A phenylalanine on a helix, with a histidine and a serine about a turn further along, is the landmark of this site on CowN, a Vibrio protein that sustains nitrogen fixation. The binder is an antibody Fv. All structures and binding effects described here are computed, not measured.

Target sequence: MTMQTTIVRTQSQYSPISDEVKTEEMLDRVLGLIDNFKQDNKFWQHFKQKAIAMKNGQGPKTDAQFLLHSNVYYLRELFEDCEDEEGLNILEELERDCF

Starting design: VH: EVQLVESGGNLVQPGGSLRLSCEVSGFTISDSLLSWVRQAPGQGLEWLSIILSKKLMRYAESVKDRFTISRPDSKNTLYLQMNSLRAEDTGTYFCARLMSYVYRGMDVWGQGTTVTVSS VL: DIQMTQSPSSLSASVGDRVTITCQASQDIIDDLNWYQQKPGKAPKLLIYGADNLETGVSSKFSGSGSGTHFTLTISSLQPEDIATYYCQQEPLSLYSFGGGTKVEIK

Predicted starting complex, target first:
Amino acid sequence: MTMQTTIVRTQSQYSPISDEVKTEEMLDRVLGLIDNFKQDNKFWQHFKQKAIAMKNGQGPKTDAQFLLHSNVYYLRELFEDCEDEEGLNILEELERDCF
Amino acid sequence: EVQLVESGGNLVQPGGSLRLSCEVSGFTISDSLLSWVRQAPGQGLEWLSIILSKKLMRYAESVKDRFTISRPDSKNTLYLQMNSLRAEDTGTYFCARLMSYVYRGMDVWGQGTTVTVSS
Amino acid sequence: DIQMTQSPSSLSASVGDRVTITCQASQDIIDDLNWYQQKPGKAPKLLIYGADNLETGVSSKFSGSGSGTHFTLTISSLQPEDIATYYCQQEPLSLYSFGGGTKVEIK
């Protein structure tokens, strides 16, 4: 996975860093909810393991958008269960713009 | 009731193009992870491509500049556009559905369509 | 790409034998490994997903184990209907690769 660190406003017509930043923010938000509310949930612990391995460069590199998009129905359920309205709004924005 | 049916396999010359189709039934195509896998005669399985959405698709390095996976909104069909075909692209092409889960096993397969690239 | 190495490439065993097939990943894939059975002229069939989860409708004589880089598929009692080629497959979310296959025959 390659990050572009050049000045965003001069590099593209749309801000790819904005989409990448939102994707990373969503991943971090989900990891926080898992840690607080899903410690004993096998599905979410497996999701966490994949996310951490990706962040640390361990195991196969995967696209954070793929990890999030492929689990959209579970993510929506998580945000609803945890009453995370901001998380739901961010997820809808990602579905519209990136998925 | 879940079914995948491939079609469009044919004999083509090297350098030619071919479009494969995978018609789906029994599930909503737009909510599904779908993939193409091929098998050369007498050989093993080779993953080619996966699509999640119009913006999220991936390709094996061996085909990424030549093959395009697509899933138009208006059809229940997955496509594989194959360009610049070579003899080594000869084989049976399967479409497969991946599980909607954190694990991504290919739980439903079509029966395959055969492509032969020969002079 | 992650390289998947299966061994053995072929084996021959007697009816009733316990059969073990192994798969090595070139890097840590946690438990993102699937096992498939393919009989001649047929599409592959998913047996095991996530290293050790039995797919619905698959006989319990099949079992999977392992994590990290070393994985095994076990057939507890080989029968004639188990003659097939078996493939492991790693499945990180967006990139996939298959092992070379293990052809299983009855002696």

HC and LC mark the binder's heavy and light chains, each numbered sequentially; residues without a chain label belong to the target. Each mutant is made from the current lead and compared with it. The first lead is the starting design, which the calculation cannot place reliably on CowN.

## Mutant 1

What happens with HC D31→Q, HC R58→A, LC D31→I and LC S94→T, spread over four loops?

Result: The mutant is disfavored by the calculation. Neither design has a trustworthy placement, so contacts cannot explain the difference. The starting design stays.

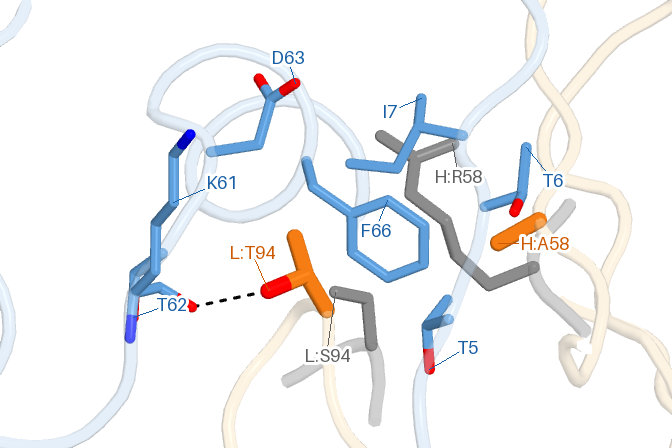
LC S94→T and HC R58→A are shown near target T62, D63 and F66, with old side chains gray, new ones orange and target residues blue. Dashes in these pictures mark polar contacts in a single prediction; the text counts only contacts that most of the models share.

## Mutant 2

How do HC V102→Q in CDR-H3 and LC I30→L in CDR-L1 fare?

Result: The modelled interface improves greatly, and this becomes the current lead. A defined pose appears, with HC Q102 against F43 and H46, and LC L30 against Q49 and K50. Glutamine's longer reach and leucine's different branching may suit this helix, though their contributions cannot be separated.

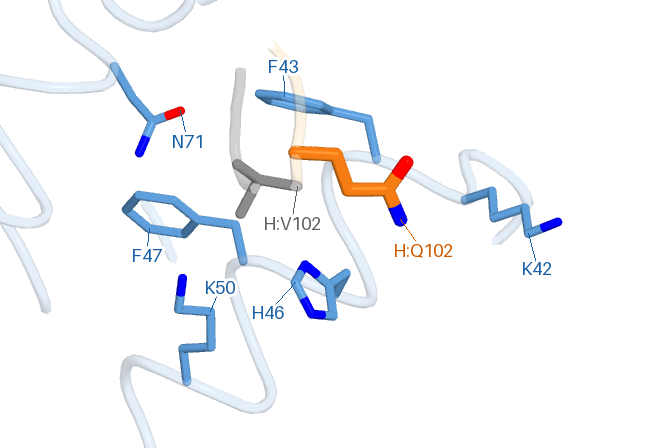
HC V102→Q is shown with target F43, H46 and K50.

## Mutant 3

What follows from HC I50→V in CDR-H2 and HC R104→Q in CDR-H3?

Result: The calculation strongly disfavors the pair. The shorter HC V50 loses isoleucine's contact with F66. HC R104 hydrogen-bonds to S70 and N71, whereas the glutamine lies against F66 instead. The pose shifts, and the new contacts it brings apparently fail to offset the losses around S70.

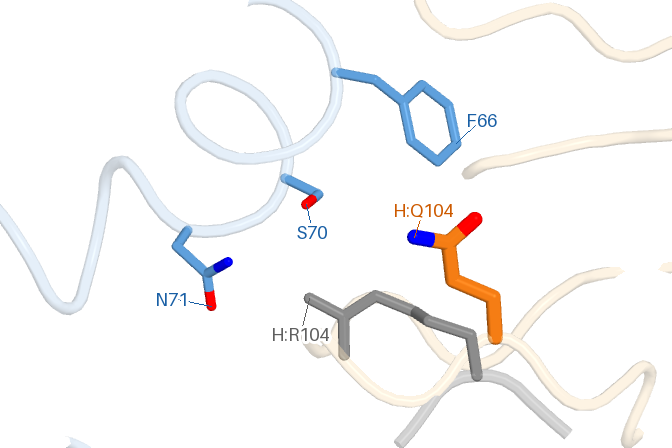
HC R104→Q is shown with target F66, S70 and N71.

## Mutant 4

What is the effect of HC L52→R in CDR-H2 with LC E91→H in CDR-L3?

Result: The modelled interface deteriorates sharply, leaving no reliable pose. In the lead, HC L52 rests on F66, H69 and S70, and LC E91 forms a salt bridge with K50. Putting a charge on the aromatic patch could be costly, as could removing the lysine's acidic partner.

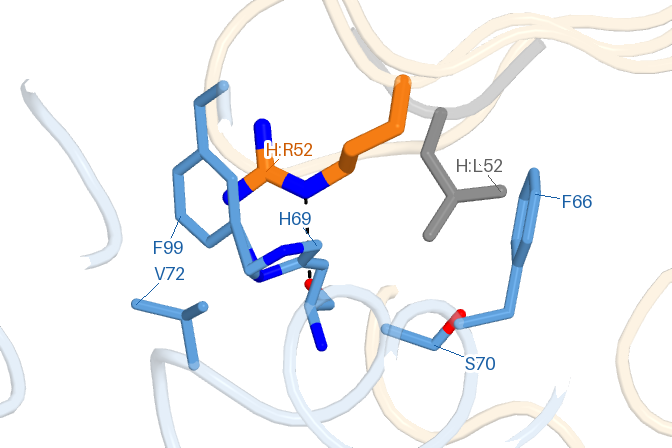
HC L52→R is shown with target F66, H69 and S70.

## Mutant 5

How does CDR-H3 respond to HC Y103→F and HC R104→Q?

Result: This mutant is heavily disfavored and cannot be placed with confidence. HC Y103, which lies against H46, gives up only its hydroxyl, while the arginine that bonds to S70 and N71 is replaced. Both mutants carrying HC Q104 do badly, casting suspicion on it without isolating it.

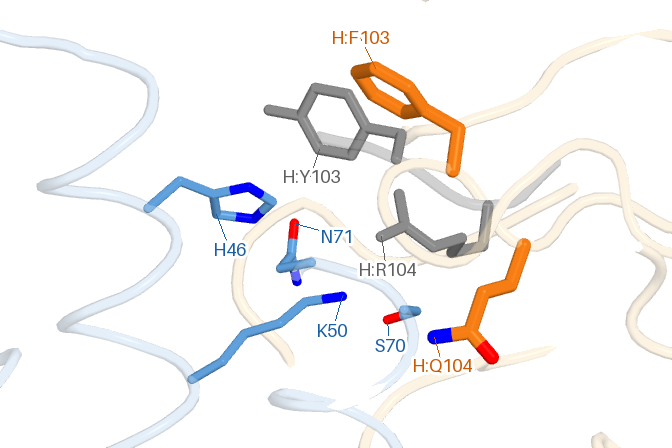
HC R104→Q and HC Y103→F are shown with target H46, S70 and N71.

## Mutant 6

What about HC R58→E, HC Y103→I and LC S94→G together?

Result: The modelled interface deteriorates severely, and the pose becomes uncertain. In the lead, HC R58 bonds to the T62 backbone and leans on F66, HC Y103 meets H46, and LC S94 grazes D63. A glutamate near D63 might be repelled, but the other mutations may share the blame.

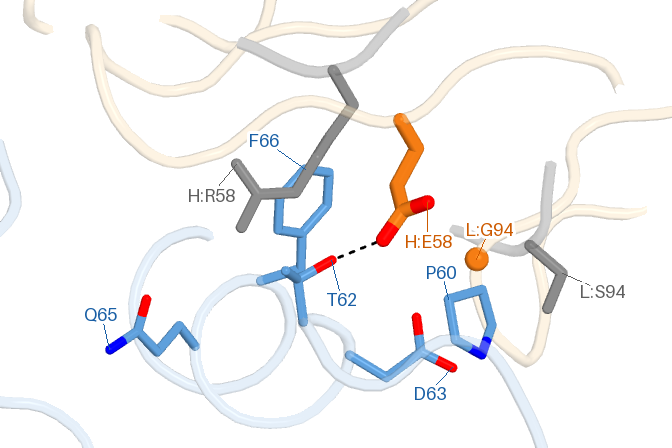
HC R58→E and LC S94→G are shown with target T62, D63 and F66.

## Mutant 7

What do LC P92→F and LC L93→T do in CDR-L3?

Result: The calculation favors them, giving a new lead. The proline has no lasting contact, but LC F92 lies on K50 and A53 and hydrogen-bonds to K50 through its backbone. LC T93 trades leucine's F66 contact for light touches around G59 and P60. As the pose shifts, the backbone of LC S94 bonds to D63. The ring plausibly suits the small alanine and the lysine's hydrocarbon stem.

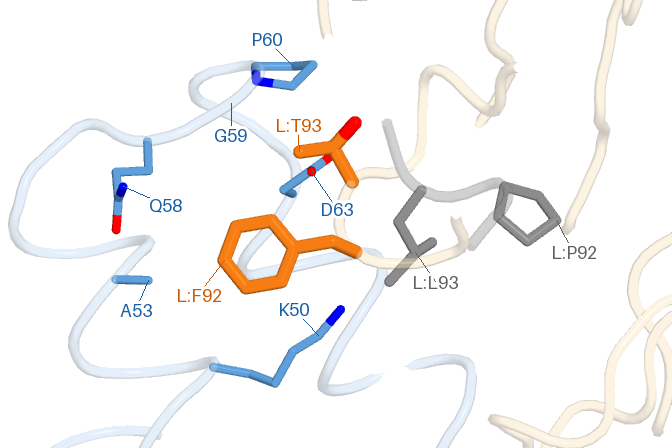
LC L93→T and LC P92→F are shown with target K50, A53, G59 and P60, the old binder laid onto the new pose.

## Mutant 8

How do HC S100→Q and HC Q102→N compare with the lead?

Result: The modelled interface is essentially unchanged, and the lead stays. HC Q100 rests on S70, which the serine only brushes. HC Q102 has no stable contact in this lead's pose, and asparagine just skims N71, so little seems to be at stake.

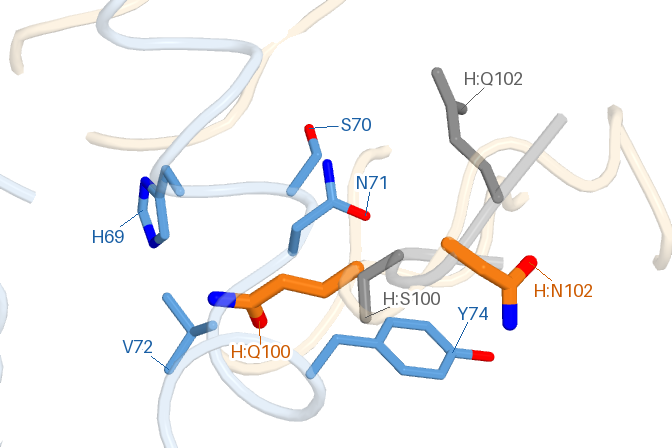
HC S100→Q and HC Q102→N are shown with target S70, N71 and Y74.

## Mutant 9

What comes of HC Y103→E with LC D31→Q?

Result: The calculation has no real preference, so neither is kept. HC E103 settles against F43, which the tyrosine only grazes, while LC Q31 loses the aspartate's hydrogen bond to H46. Gain and loss may cancel.

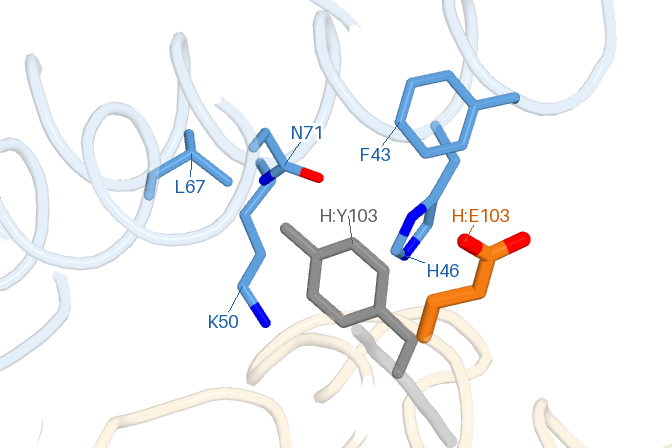
HC Y103→E is shown with target F43, L67 and N71.

## Mutant 10

Where do HC S53→L, HC M57→H, HC R58→Y and LC E91→F take the design?

Result: The modelled interface deteriorates. HC L53 gains packing on F66 and H69, while HC H57 loses a faint F66 contact. HC Y58 still bonds to T62 but lacks arginine's salt bridge to D63, and LC F91 loses a backbone bond to K50. The shifted pose also brings HC R104 near K50, where repulsion between like charges may contribute.

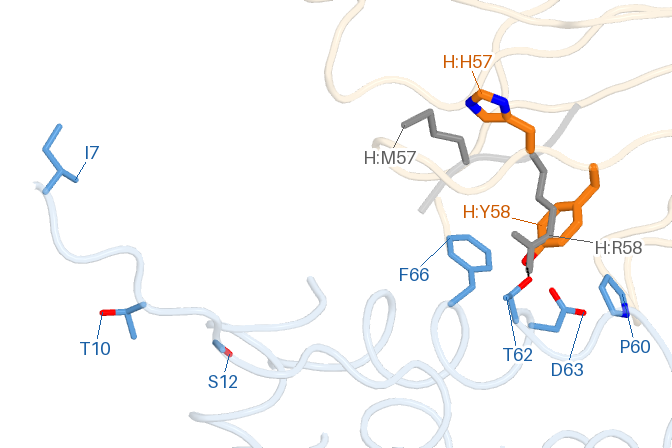
HC R58→Y and HC M57→H are shown with target P60, T62, D63 and F66.

## Mutant 11

What happens with HC K55→R, HC M57→I, HC R58→Q and HC Y101→G?

Result: The set is favored by the calculation and becomes the current lead. HC R55 keeps lysine's bond to the D97 backbone and adds a D19 salt bridge and C98 packing, plausibly because its guanidinium can engage several partners. HC Q58 gives up T62, D63 and F66 for P60, so the D63 salt bridge is dispensable here. HC I57 and HC G101, like their predecessors, touch only lightly. The pose shifts, returning HC Q102 to F43 and H46.

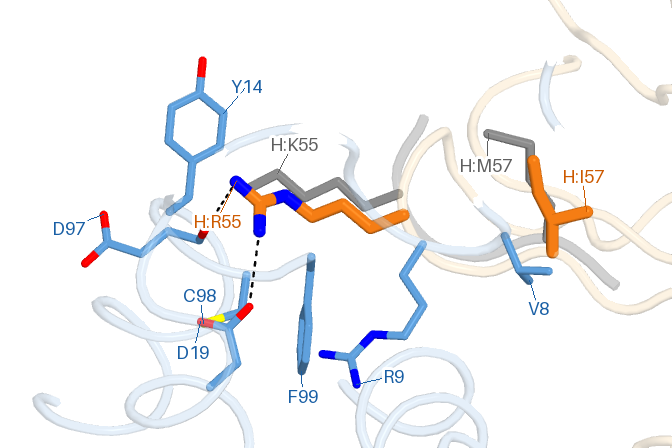
HC K55→R and HC M57→I are shown with target D19, D97 and C98.

## Mutant 12

How does the design take HC L33→Y in CDR-H1 with HC L52→A?

Result: The modelled interface holds about level, and the lead stays. HC Y33 reaches beyond leucine's F66 contact to cover H69 and S70, hydrogen-bonding to both. HC A52 keeps F66 but gives up those same two residues, so one side chain may simply take over from the other.

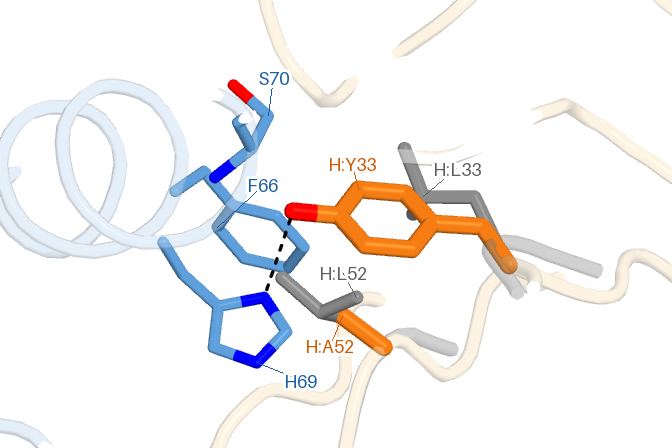
HC L33→Y and HC L52→A are shown with target F66, H69 and S70.

## Mutant 13

What do HC S53→W, LC D32→Y and LC S94→A bring?

Result: The calculation disfavors them by a wide margin. HC W53 gains packing on F99, but LC Y32 merely rests on K50, where aspartate makes a salt bridge and also bonds to H46. LC A94 keeps its backbone bond to D63 but lacks the hydroxyl that also bonds there. These lost polar pairings probably outweigh the aromatic packing.

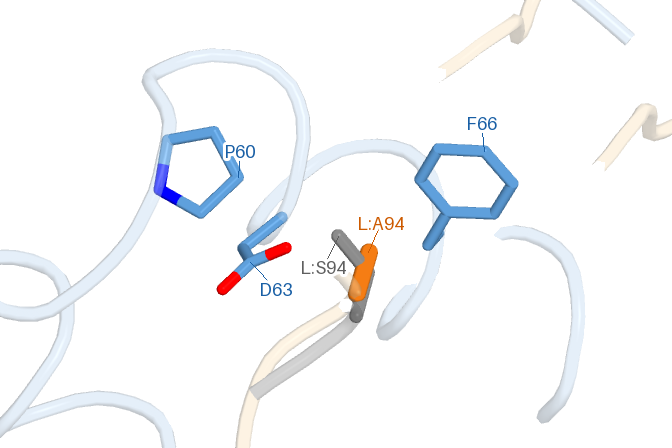
LC S94→A is shown with target P60, D63 and F66.

## Mutant 14

What if HC L33→Y is combined with HC S100→V and HC R104→N?

Result: The modelled interface improves, and all three are carried forward. HC Y33 leaves F66 to hydrogen-bond with H69 and the backbone of H69 and S70. HC V100 adds S70 packing that the serine lacks, and HC N104 preserves a hydrogen bond to S70, so arginine is not essential there. The backbone of HC G101 now bonds to S70 too. This network may explain the gain, though no single mutation can claim it.

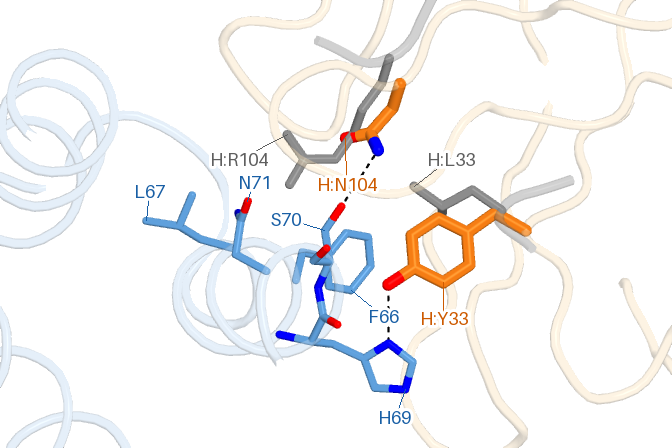
HC L33→Y and HC R104→N are shown with target F66, H69 and S70.

## Mutant 15

How do HC Q102→M and LC L30→V fare?

Result: The pair is disfavored by the calculation. HC M102 fits against F43, H46 and F47 but cannot reproduce glutamine's hydrogen bond to H46. LC V30 keeps leucine's contacts with H46 and Q49, while LC F92 loses its backbone bond to K50. Extra hydrophobic contact seemingly does not repay the lost bonds.

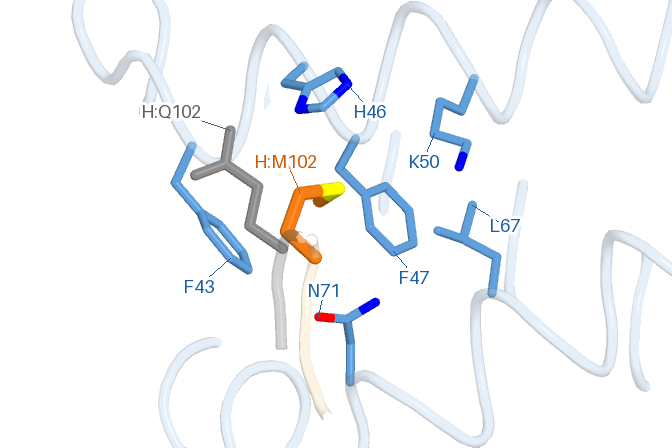
HC Q102→M is shown with target F43, H46 and F47.

## The final design

Mutant 14 is the best overall, with a confidently modelled interface and far better predicted binding than the start. It accumulates the mutations of mutants 2, 7, 11 and 14.

Final design: VH: EVQLVESGGNLVQPGGSLRLSCEVSGFTISDSYLSWVRQAPGQGLEWLSIILSKRLIQYAESVKDRFTISRPDSKNTLYLQMNSLRAEDTGTYFCARLMVGQYNGMDVWGQGTTVTVSS VL: DIQMTQSPSSLSASVGDRVTITCQASQDILDDLNWYQQKPGKAPKLLIYGADNLETGVSSKFSGSGSGTHFTLTISSLQPEDIATYYCQQEFTSLYSFGGGTKVEIK

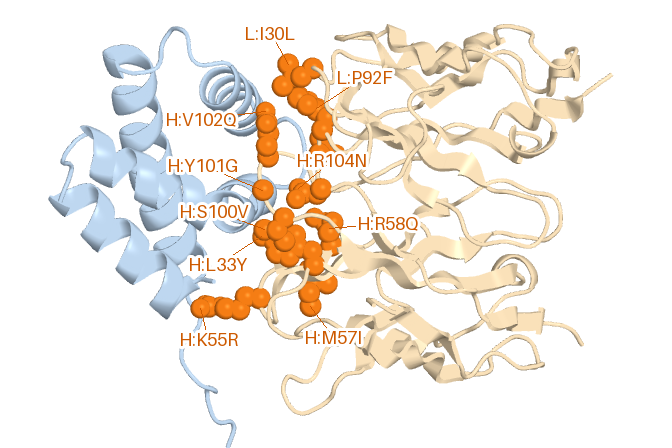
The whole final complex is shown with the target pale blue, the binder pale orange and side chains that differ from the start as orange spheres.

## What this target wants

Because every mutant combines mutations, these preferences are inferences. The predictions favor aliphatic side chains around F66, supplied by HC I50, HC L52 and HC L56. At H69 and S70 they favor hydrogen bonding from HC Y33, HC N104 and the HC G101 backbone, with HC V100 packed alongside.

H46 suits polar partners, namely HC Q102, LC D31 and LC D32, the last also pairing its charge with K50. Around the edges, the models favor an aromatic LC F92 over A53, the hydroxyl of LC S94 at D63, and the long, basic HC R55 by D19 and D97.

The predictions argue against trading these polar partners for hydrophobic bulk, or removing acidic residues near K50. They also suggest avoiding a shorter side chain at HC 50, arginine at HC 52, glutamate at HC 58 and glutamine at HC 104.